The target is a MoaD/ThiS family protein from Actinomycetota, possibly one domain of it: MDIPVRLGAGLSRLIGRSQFVVDLPPDATVEDLITFLEDSYPSLASGATRALTVVDGRQVGRTQALSEGEQVSLLLPAAGG

The starting binder is a nanobody (VHH): QVQLVESGGGLVQAGGSLRLSCAASGSIDSNFLMGWYRQAPGKERELVAAIYLGRPIKYYADSVKGRFTISRDNAKNTVYLQMNSLKPEDTAVYYCAAAERGAYDFYWGQGTQVTVSS

This is the structural model for those sequences.
């Protein structure tokens, strides 16, 4: 299944891209997605681990399973805190 | 250590096909990501396609999705990029890359030239 991913400004600056699509198996989780991104773009590793994960407007944990048609946003918390 | 050897590049007419191979040797196993990056003259190196060796998780750049297919041969520790419907804008040096999960660093091949003529 294709999962669109959107990066907030803090993460998108690290790789020069704000959007992409990852092909995941049907039972893949947010953790699977984040791990793939960090391995594909090592500069994301420290940031993506700290990012908030939002699926269709709702904040979710890393064990959350993903479904076809969902969009994932990764957002860094505000600087300083 | 991991060593990567690319092959299969060359000159092809637009609309044609090429298959790139990347043979990995050394300490490589199912815990690795392998992929293809390309760099055209005057442009930055871009990720084209990537696949985990041990899981069915893969990526294609939007510009190649539907035309390129990444695959692997478990017995040979080899990753392939089947490139169909080639366009002049696909002209670049194609680099194989490998990363152990969580290492956050790449092994790189030497690159193979792909030239698509109109």
């Amino acid at each position: 299944m294709d999962i669109p991913v959107r990066l907030g400004a803090g993460l998108s600056r690290l790789i020069g891209r704000s959007q992409f699509v990852v092909d995941l198996p049907p039972d893949a989780t947010v953790e699977d997605l984040i791990t793939f991104l960090e391995d594909s773009y090592p500069s994301l590793a420290s940031g993506a681990t700290r990012a908030l994960t939002v699926v269709d407007g709702r904040q979710v944990g890393r064990t959350q399973a993903l479904s076809e048609g969902e969009q994932v946003s990764l957002l860094l918390p505000a600087a300083g805190g | 250590q991991v060593q990567l050897v690319e092959s299969g590049g060359g000159l092809v007419q637009a609309g044609g096909s090429l298959r790139l191979s990347c043979a990995a040797s050394g300490s490589i196993d199912s815990n690795f990501l392998m992929g293809w990056y390309r760099q055209a003259p005057g442009k930055e190196r871009e990720l084209v396609a990537a696949i985990y060796l041990g899981r069915p998780i893969k990526y294609y750049a939007d510009s190649v999705k539907g035309r390129f297919t990444i695959s692997r041969d478990n017995a040979k520790n080899t990753v392939y990029l089947q490139m169909n419907s080639l366009k002049p804008e696909d002209t670049a040096v194609y680099y194989c890359a490998a990363a152990e999960r969580g290492a956050y660093d790449f092994y790189w091949g030497q690159g193979t030239q792909v030239t698509v003529s109109s």

The site spans a helical stretch of the target, including Asp32, Thr35, Phe36, Asp39, Ser40 and Pro42, along with strand residues Asp2 and Gln19 to Leu24 and loop residues Arg17, Pro25 and Tyr41. Numbering is sequential along each chain, not by an antibody scheme. All structures and outcomes here are model predictions, and experiments might show different effects.

Every substitution is in the binder. Each candidate is built from, and compared with, the best so far, called the working design.

What happens when Arg101, a CDR3 residue resting against target Thr35, changes to Gly? The candidate ranks far lower, and no reliable binding arrangement emerges. Glycine removes the side chain and loosens the backbone, either of which could unsettle the loop.

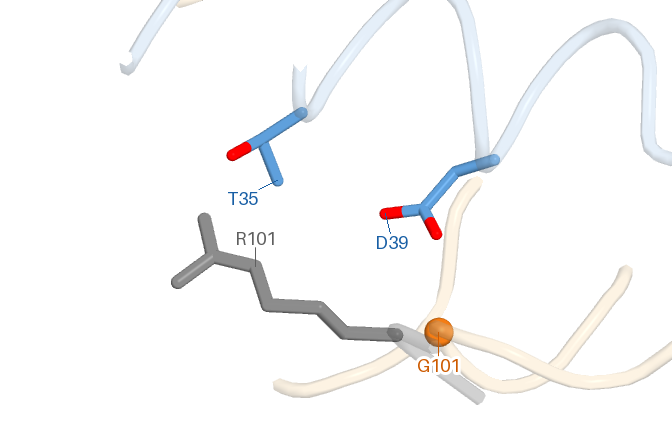
Arg101 to Gly near target Thr35 and Asp39, with the old side chain gray, the new one orange and target residues blue. Throughout, dashed lines are the polar contacts of just the one model drawn; some don't hold up in repeat predictions, and the text doesn't count them.

How does Arg101 to Leu fare alongside Arg55 to Ala? Arg101 touches target Thr35, while Arg55 in CDR2 forms a salt bridge with target Asp32. Predicted affinity falls sharply, and the binder's placement is uncertain. Removing two positive charges beside an acidic helix is a plausible cause, though their shares cannot be separated.

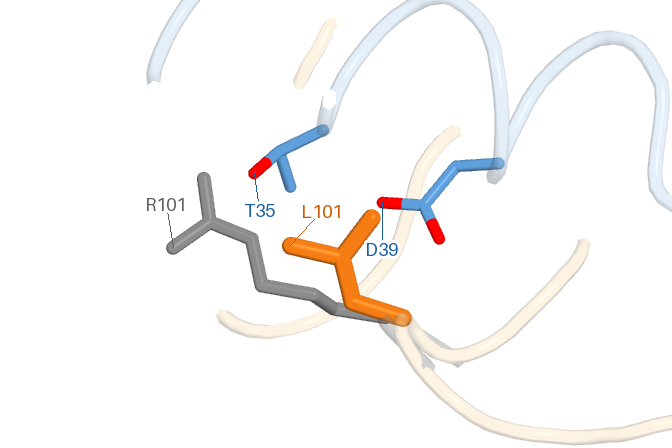
Arg101 to Leu, laid onto the earlier design's pose, with target Thr35 and Asp39.

What about Arg101 to Phe with Ala99 to Gly? These CDR3 residues meet target Thr35 and, faintly, target Asp39, respectively. This is a much poorer predicted binder, with no dependable docking. An aromatic ring may be no substitute for arginine's charge, and the glycine could also slacken the loop.

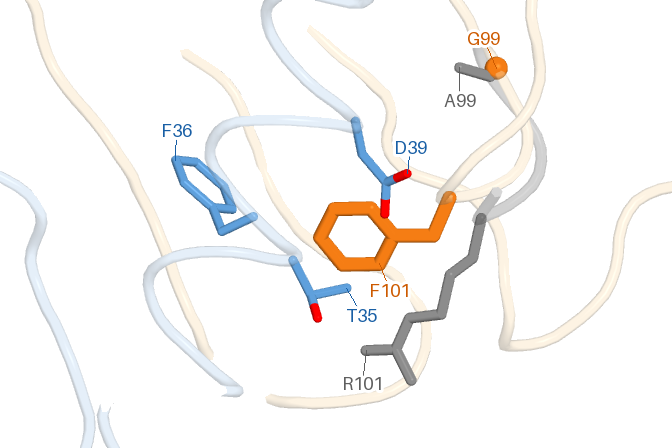
Arg101 to Phe and Ala99 to Gly, laid onto the earlier design's pose, with target Thr35, Phe36 and Asp39.

What follows from Pro56 to Glu, at a CDR2 position lying against target Pro25? The predicted effect is negative, and the new contacts cannot be read with confidence. Proline probably both stiffens the loop and offers a compact nonpolar surface, which glutamate would not do.

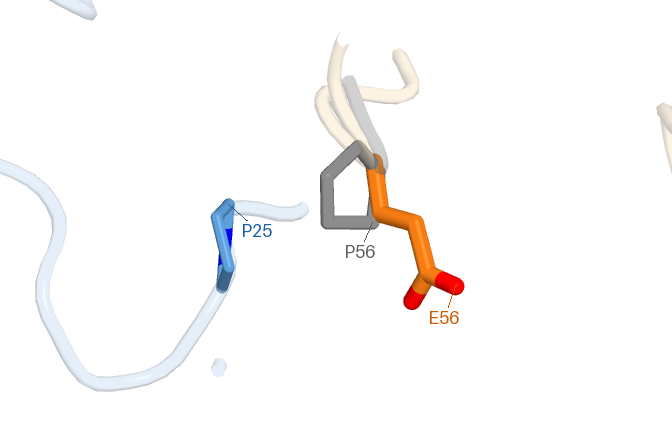
Pro56 to Glu beside target Pro25.

How do Arg55 to Lys and Gly102 to Pro perform together? Arg55 pairs with target Asp32, and the backbone of Gly102 in CDR3 hydrogen-bonds to target Asp39. The candidate ranks worse and has no well-defined placement. Lysine keeps the charge but changes its geometry, while proline restricts the backbone and lacks an amide hydrogen. Either could be responsible.

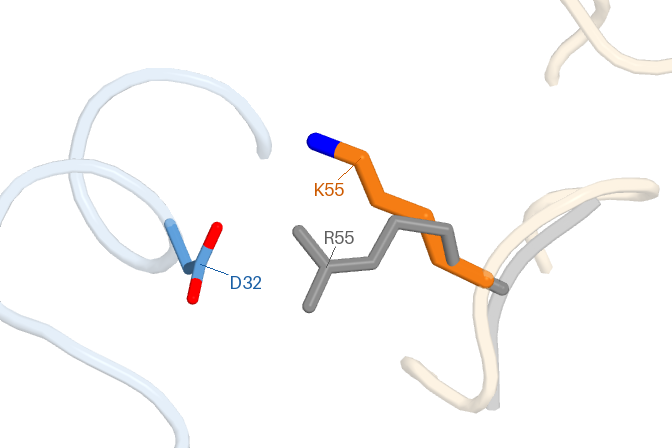
Arg55 to Lys beside target Asp32.

What does Lys58 to Val do? This CDR2 lysine lies against target Asp23, and their backbones share a hydrogen bond. The candidate ranks much lower, without a trustworthy complex. Valine can make the same backbone bond, so the loss more likely reflects its short, branched side chain replacing a long, flexible one.

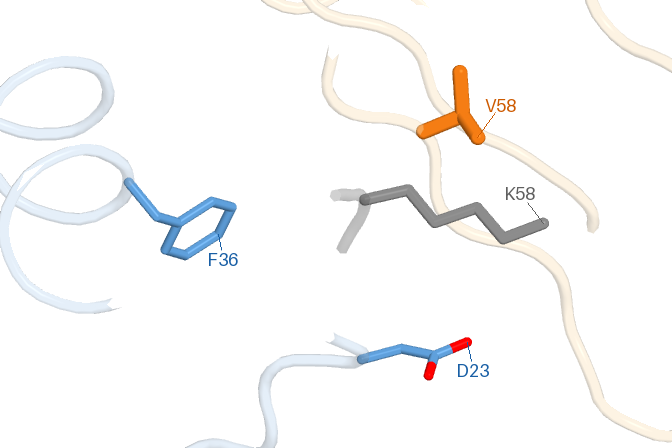
Lys58 to Val with target Asp23 and Phe36.

What comes of Arg101 to Gln with Gly102 to Phe, where the old residues touch target Thr35 and bond to target Asp39, respectively? The predicted effect is strongly negative, and docking is again uncertain. The phenylalanine may contribute, but every candidate lacking Arg101 has fared badly, suggesting that its length and charge matter here.

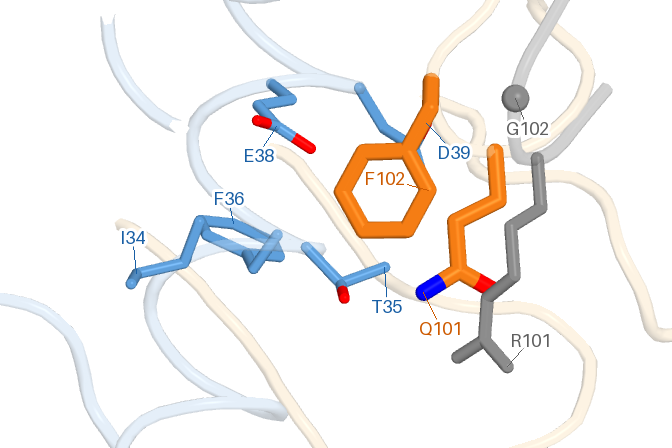
Gly102 to Phe and Arg101 to Gln, laid onto the earlier design's pose, with target Thr35, Glu38 and Asp39 among the residues drawn.

Where does Arg55 to His with Phe106 to Met lead? Arg55 bridges to target Asp32, and Phe106 in CDR3 covers target Ser40 and Pro42. Predicted affinity falls, leaving no clear binding arrangement. Histidine is shorter than arginine and mostly neutral, and methionine gives up a flat ring against proline, so both are possible causes.

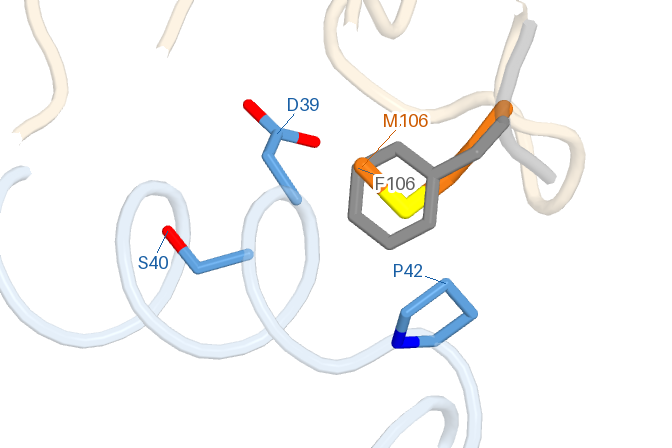
Phe106 to Met with target Asp39, Ser40 and Pro42.

What is the effect of Asp105 to Gly, at a CDR3 position that only grazes target Pro42? The result is a poorer predicted binder whose position is unresolved. So faint a contact does not explain this; the aspartate may instead help hold the loop's shape.

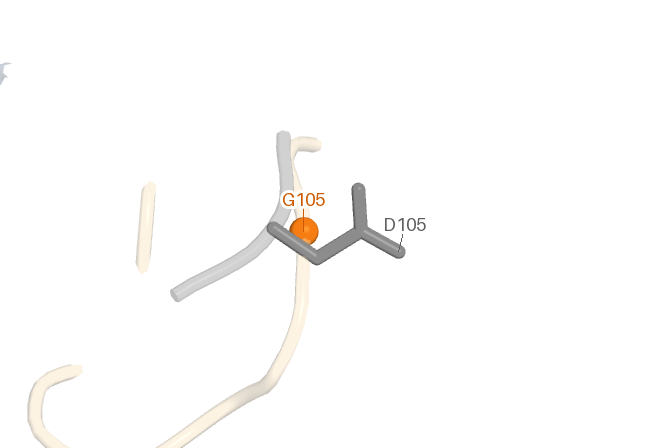
Asp105 to Gly, with no target residue close enough to be drawn.

What happens with Ala99 to Lys, where the alanine just brushes target Asp39? The candidate ranks higher and becomes the working design. Lys99 forms a salt bridge with Asp39 and lies against both it and target Pro42, so its reach and charge likely explain the gain.

The interface also shifts elsewhere. Binder Tyr59 gains contact and a hydrogen bond with target Tyr41, and binder Tyr60 pairs backbones with target Val21. Binder Arg101 loses its contact with target Thr35, and binder Tyr104 leaves target Glu38 and Ala45.

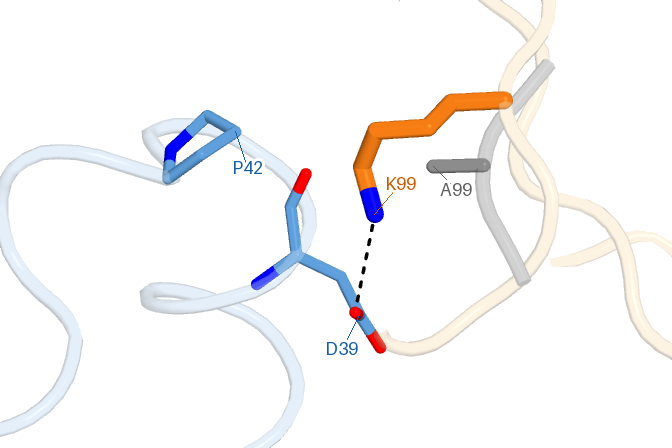
Ala99 to Lys with target Asp39 and Pro42.

How do Gly102 to His and Ala103 to Trp fare in CDR3? Gly102 has its backbone bond to target Asp39, while Ala103 has no lasting contact. The candidate ranks about the same, so the working design stays. Neither new residue holds steadily to the target. The added bulk apparently finds room, and the backbone bond seems dispensable in this setting.

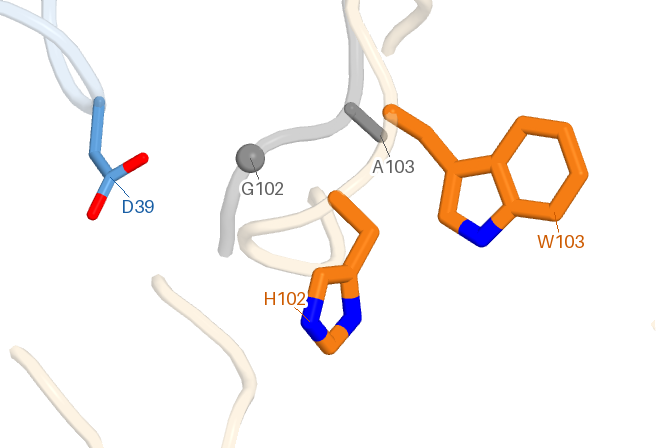
Gly102 to His and Ala103 to Trp near target Asp39.

What about Ala50 to Arg with Lys58 to Asp, both in CDR2? Ala50 lightly meets target Phe36 and Ser40, and Lys58 pairs backbones with target Asp23. Predicted affinity falls steeply, and no credible complex emerges. Arginine may crowd the space by Phe36, while aspartate puts a negative charge beside Asp23. Either could suffice.

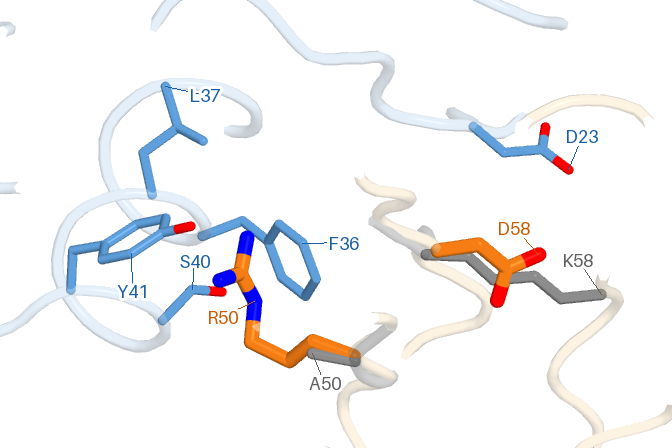
Ala50 to Arg and Lys58 to Asp, laid onto the earlier design's pose, with target Asp23, Phe36 and Ser40 among the residues drawn.

How does Pro56 to Arg combine with Tyr104 to Leu? Pro56 rests on target Pro25, and Tyr104 in CDR3 on target Pro42. The candidate ranks lower, with its placement in doubt. Position 56 has now fared poorly with either charge, which fits a need for proline's shape, although losing the tyrosine ring may also count.

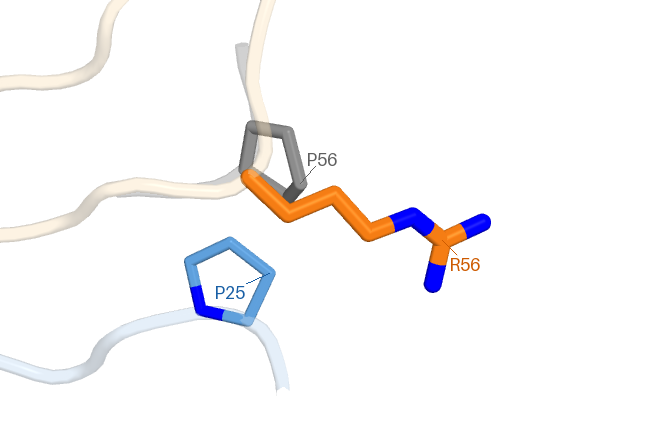
Pro56 to Arg beside target Pro25.

What do Lys58 to Arg and Tyr59 to Phe bring to CDR2? Lys58 has its backbone bond to target Asp23. Tyr59 hydrogen-bonds to target Arg17 and Tyr41 and lies against target Phe20, Phe36 and Tyr41. The predicted effect is positive, and both substitutions are carried forward.

Arg58 keeps the backbone bond and adds a salt bridge with Asp23. Phe59 loses the hydrogen bonds but touches all the same target residues. The gain could come from the charge pairing, from a less polar ring in an aromatic patch, or from both.

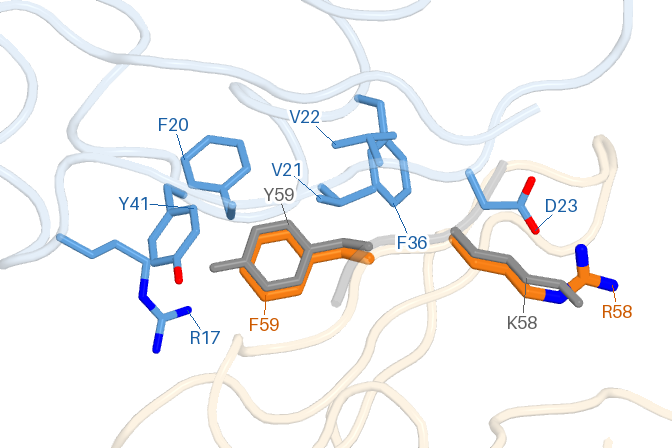
Tyr59 to Phe and Lys58 to Arg, with target Arg17, Phe20, Asp23, Phe36 and Tyr41 among the residues drawn.

What follows from Arg58 to Met with Gly102 to Arg? Arg58 holds target Asp23 by backbone bond and salt bridge, and Gly102 bonds to target Asp39. This is a better predicted binder, and it takes over as the working design.

Both backbone bonds survive. Met58 lies along Asp23 without a salt bridge, and binder Lys65 gains close contact with target Asp2. Position 58 thus seems to need a long, flexible side chain more than a charge. Arg102 forms no salt bridge, though it might help through general attraction to the acidic helix. Neither substitution can be credited alone.

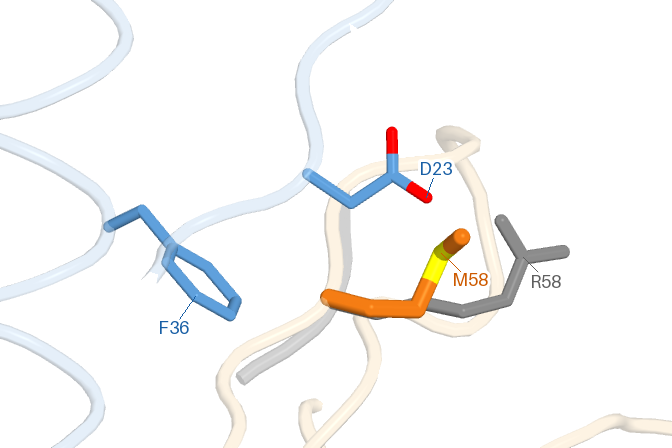
Arg58 to Met with target Asp23 and Phe36.

How do Tyr52 to His and Phe59 to Val perform in CDR2? Tyr52 touches target Phe36 and Asp39 and hydrogen-bonds to Asp39 and the backbone of target Thr35. Phe59 meets target Arg17, Phe20, Phe36 and Tyr41. Predicted affinity rises, and both substitutions join the working design.

His52 keeps only the Phe36 contact, while Val59 nestles among target Phe20, Val22 and Phe36. Binder Leu33 now reaches Asp39, and binder Leu47 touches Phe20 and hydrogen-bonds through its backbone to Tyr41. The smaller side chains may together let neighboring residues settle closer, outweighing the lost bonds.

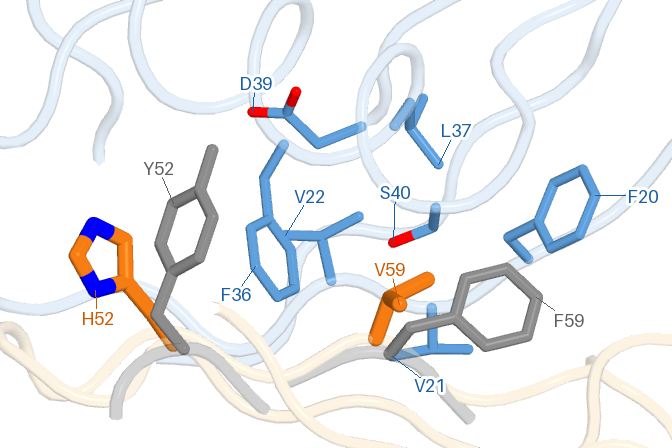
Phe59 to Val and Tyr52 to His, with target Phe20, Val22, Phe36 and Asp39 among the residues drawn.

What happens with His52 to Tyr and Ile57 to Phe? His52 touches target Phe36, and Ile57 in CDR2 sits among target Leu24, Pro25 and Phe36. The candidate ranks worse and is set aside.

Tyr52 hydrogen-bonds to target Asp39 and the Phe36 backbone, Phe57 extends to target Ala28 and Asp32, and binder Arg55, Arg101 and Arg102 gain contacts. However, binder Leu47 loses its Phe20 contact and its bond to Tyr41, and binder Ala50 leaves Phe36. The larger rings may prop the framework away from the target, though their separate effects are unknown.

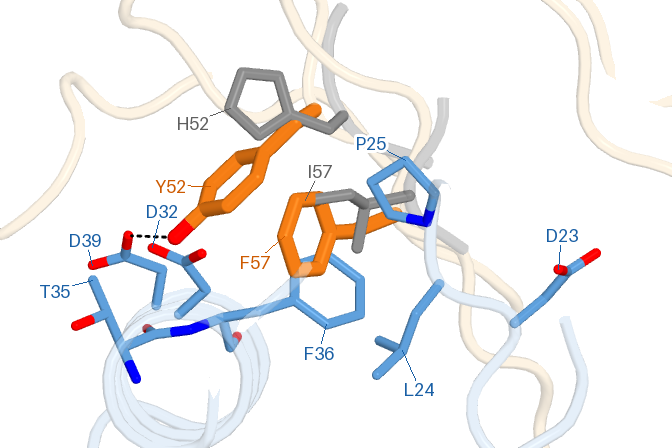
Ile57 to Phe and His52 to Tyr, with target Leu24, Pro25, Asp32, Phe36 and Asp39 among the residues drawn.

The best design overall carries His52, Met58, Val59, Lys99 and Arg102. It ranks far higher than the start, and its interface is predicted with confidence.

Its sequence is: QVQLVESGGGLVQAGGSLRLSCAASGSIDSNFLMGWYRQAPGKERELVAAIHLGRPIMVYADSVKGRFTISRDNAKNTVYLQMNSLKPEDTAVYYCAAKERRAYDFYWGQGTQVTVSS

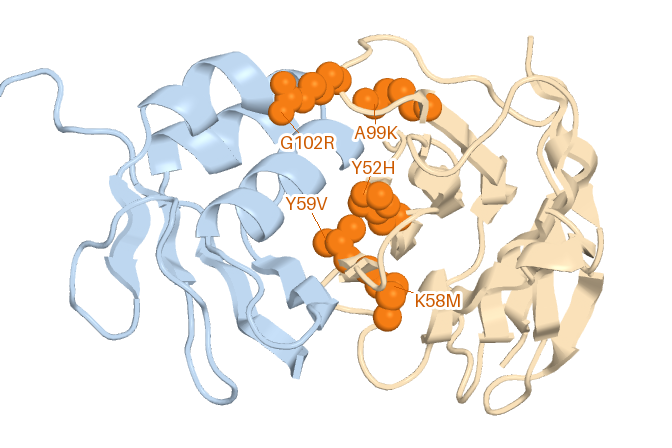
The final complex, with the target pale blue, the binder pale orange and side chains that differ from the start as orange spheres.

For this target, the predictions favor long, positive side chains facing the acidic helix. Binder Arg55 pairs with target Asp32, and Lys99 and Arg101 both pair with target Asp39, with Arg101 also hydrogen-bonding to target Thr35. The evidence is clearest at positions 99 and 101, where single substitutions were tested.

Around target Phe36, they favor modestly sized side chains: binder Leu33, Ala50, His52, Ile57 and Val59, with Leu47 beside target Phe20 and Tyr41. Binder Pro56 suits target Pro25, and the rings of Tyr104 and Phe106 cover target Pro42. Along the target's strand, binder Met58, Tyr60 and Asp62 make backbone bonds to Asp23, Val21 and Gln19, and position 58 prefers a long, flexible side chain. Framework residues Glu46 and Lys65 add salt bridges to target Arg17 and Asp2.

The predictions argue against replacing Arg101 or Pro56, putting glycine at 105, or shortening the side chain at 58. Less firmly, since those substitutions came in pairs, they also discourage replacing Arg55 and adding bulk at 50, 52 or 57, even when that bulk brings new contacts.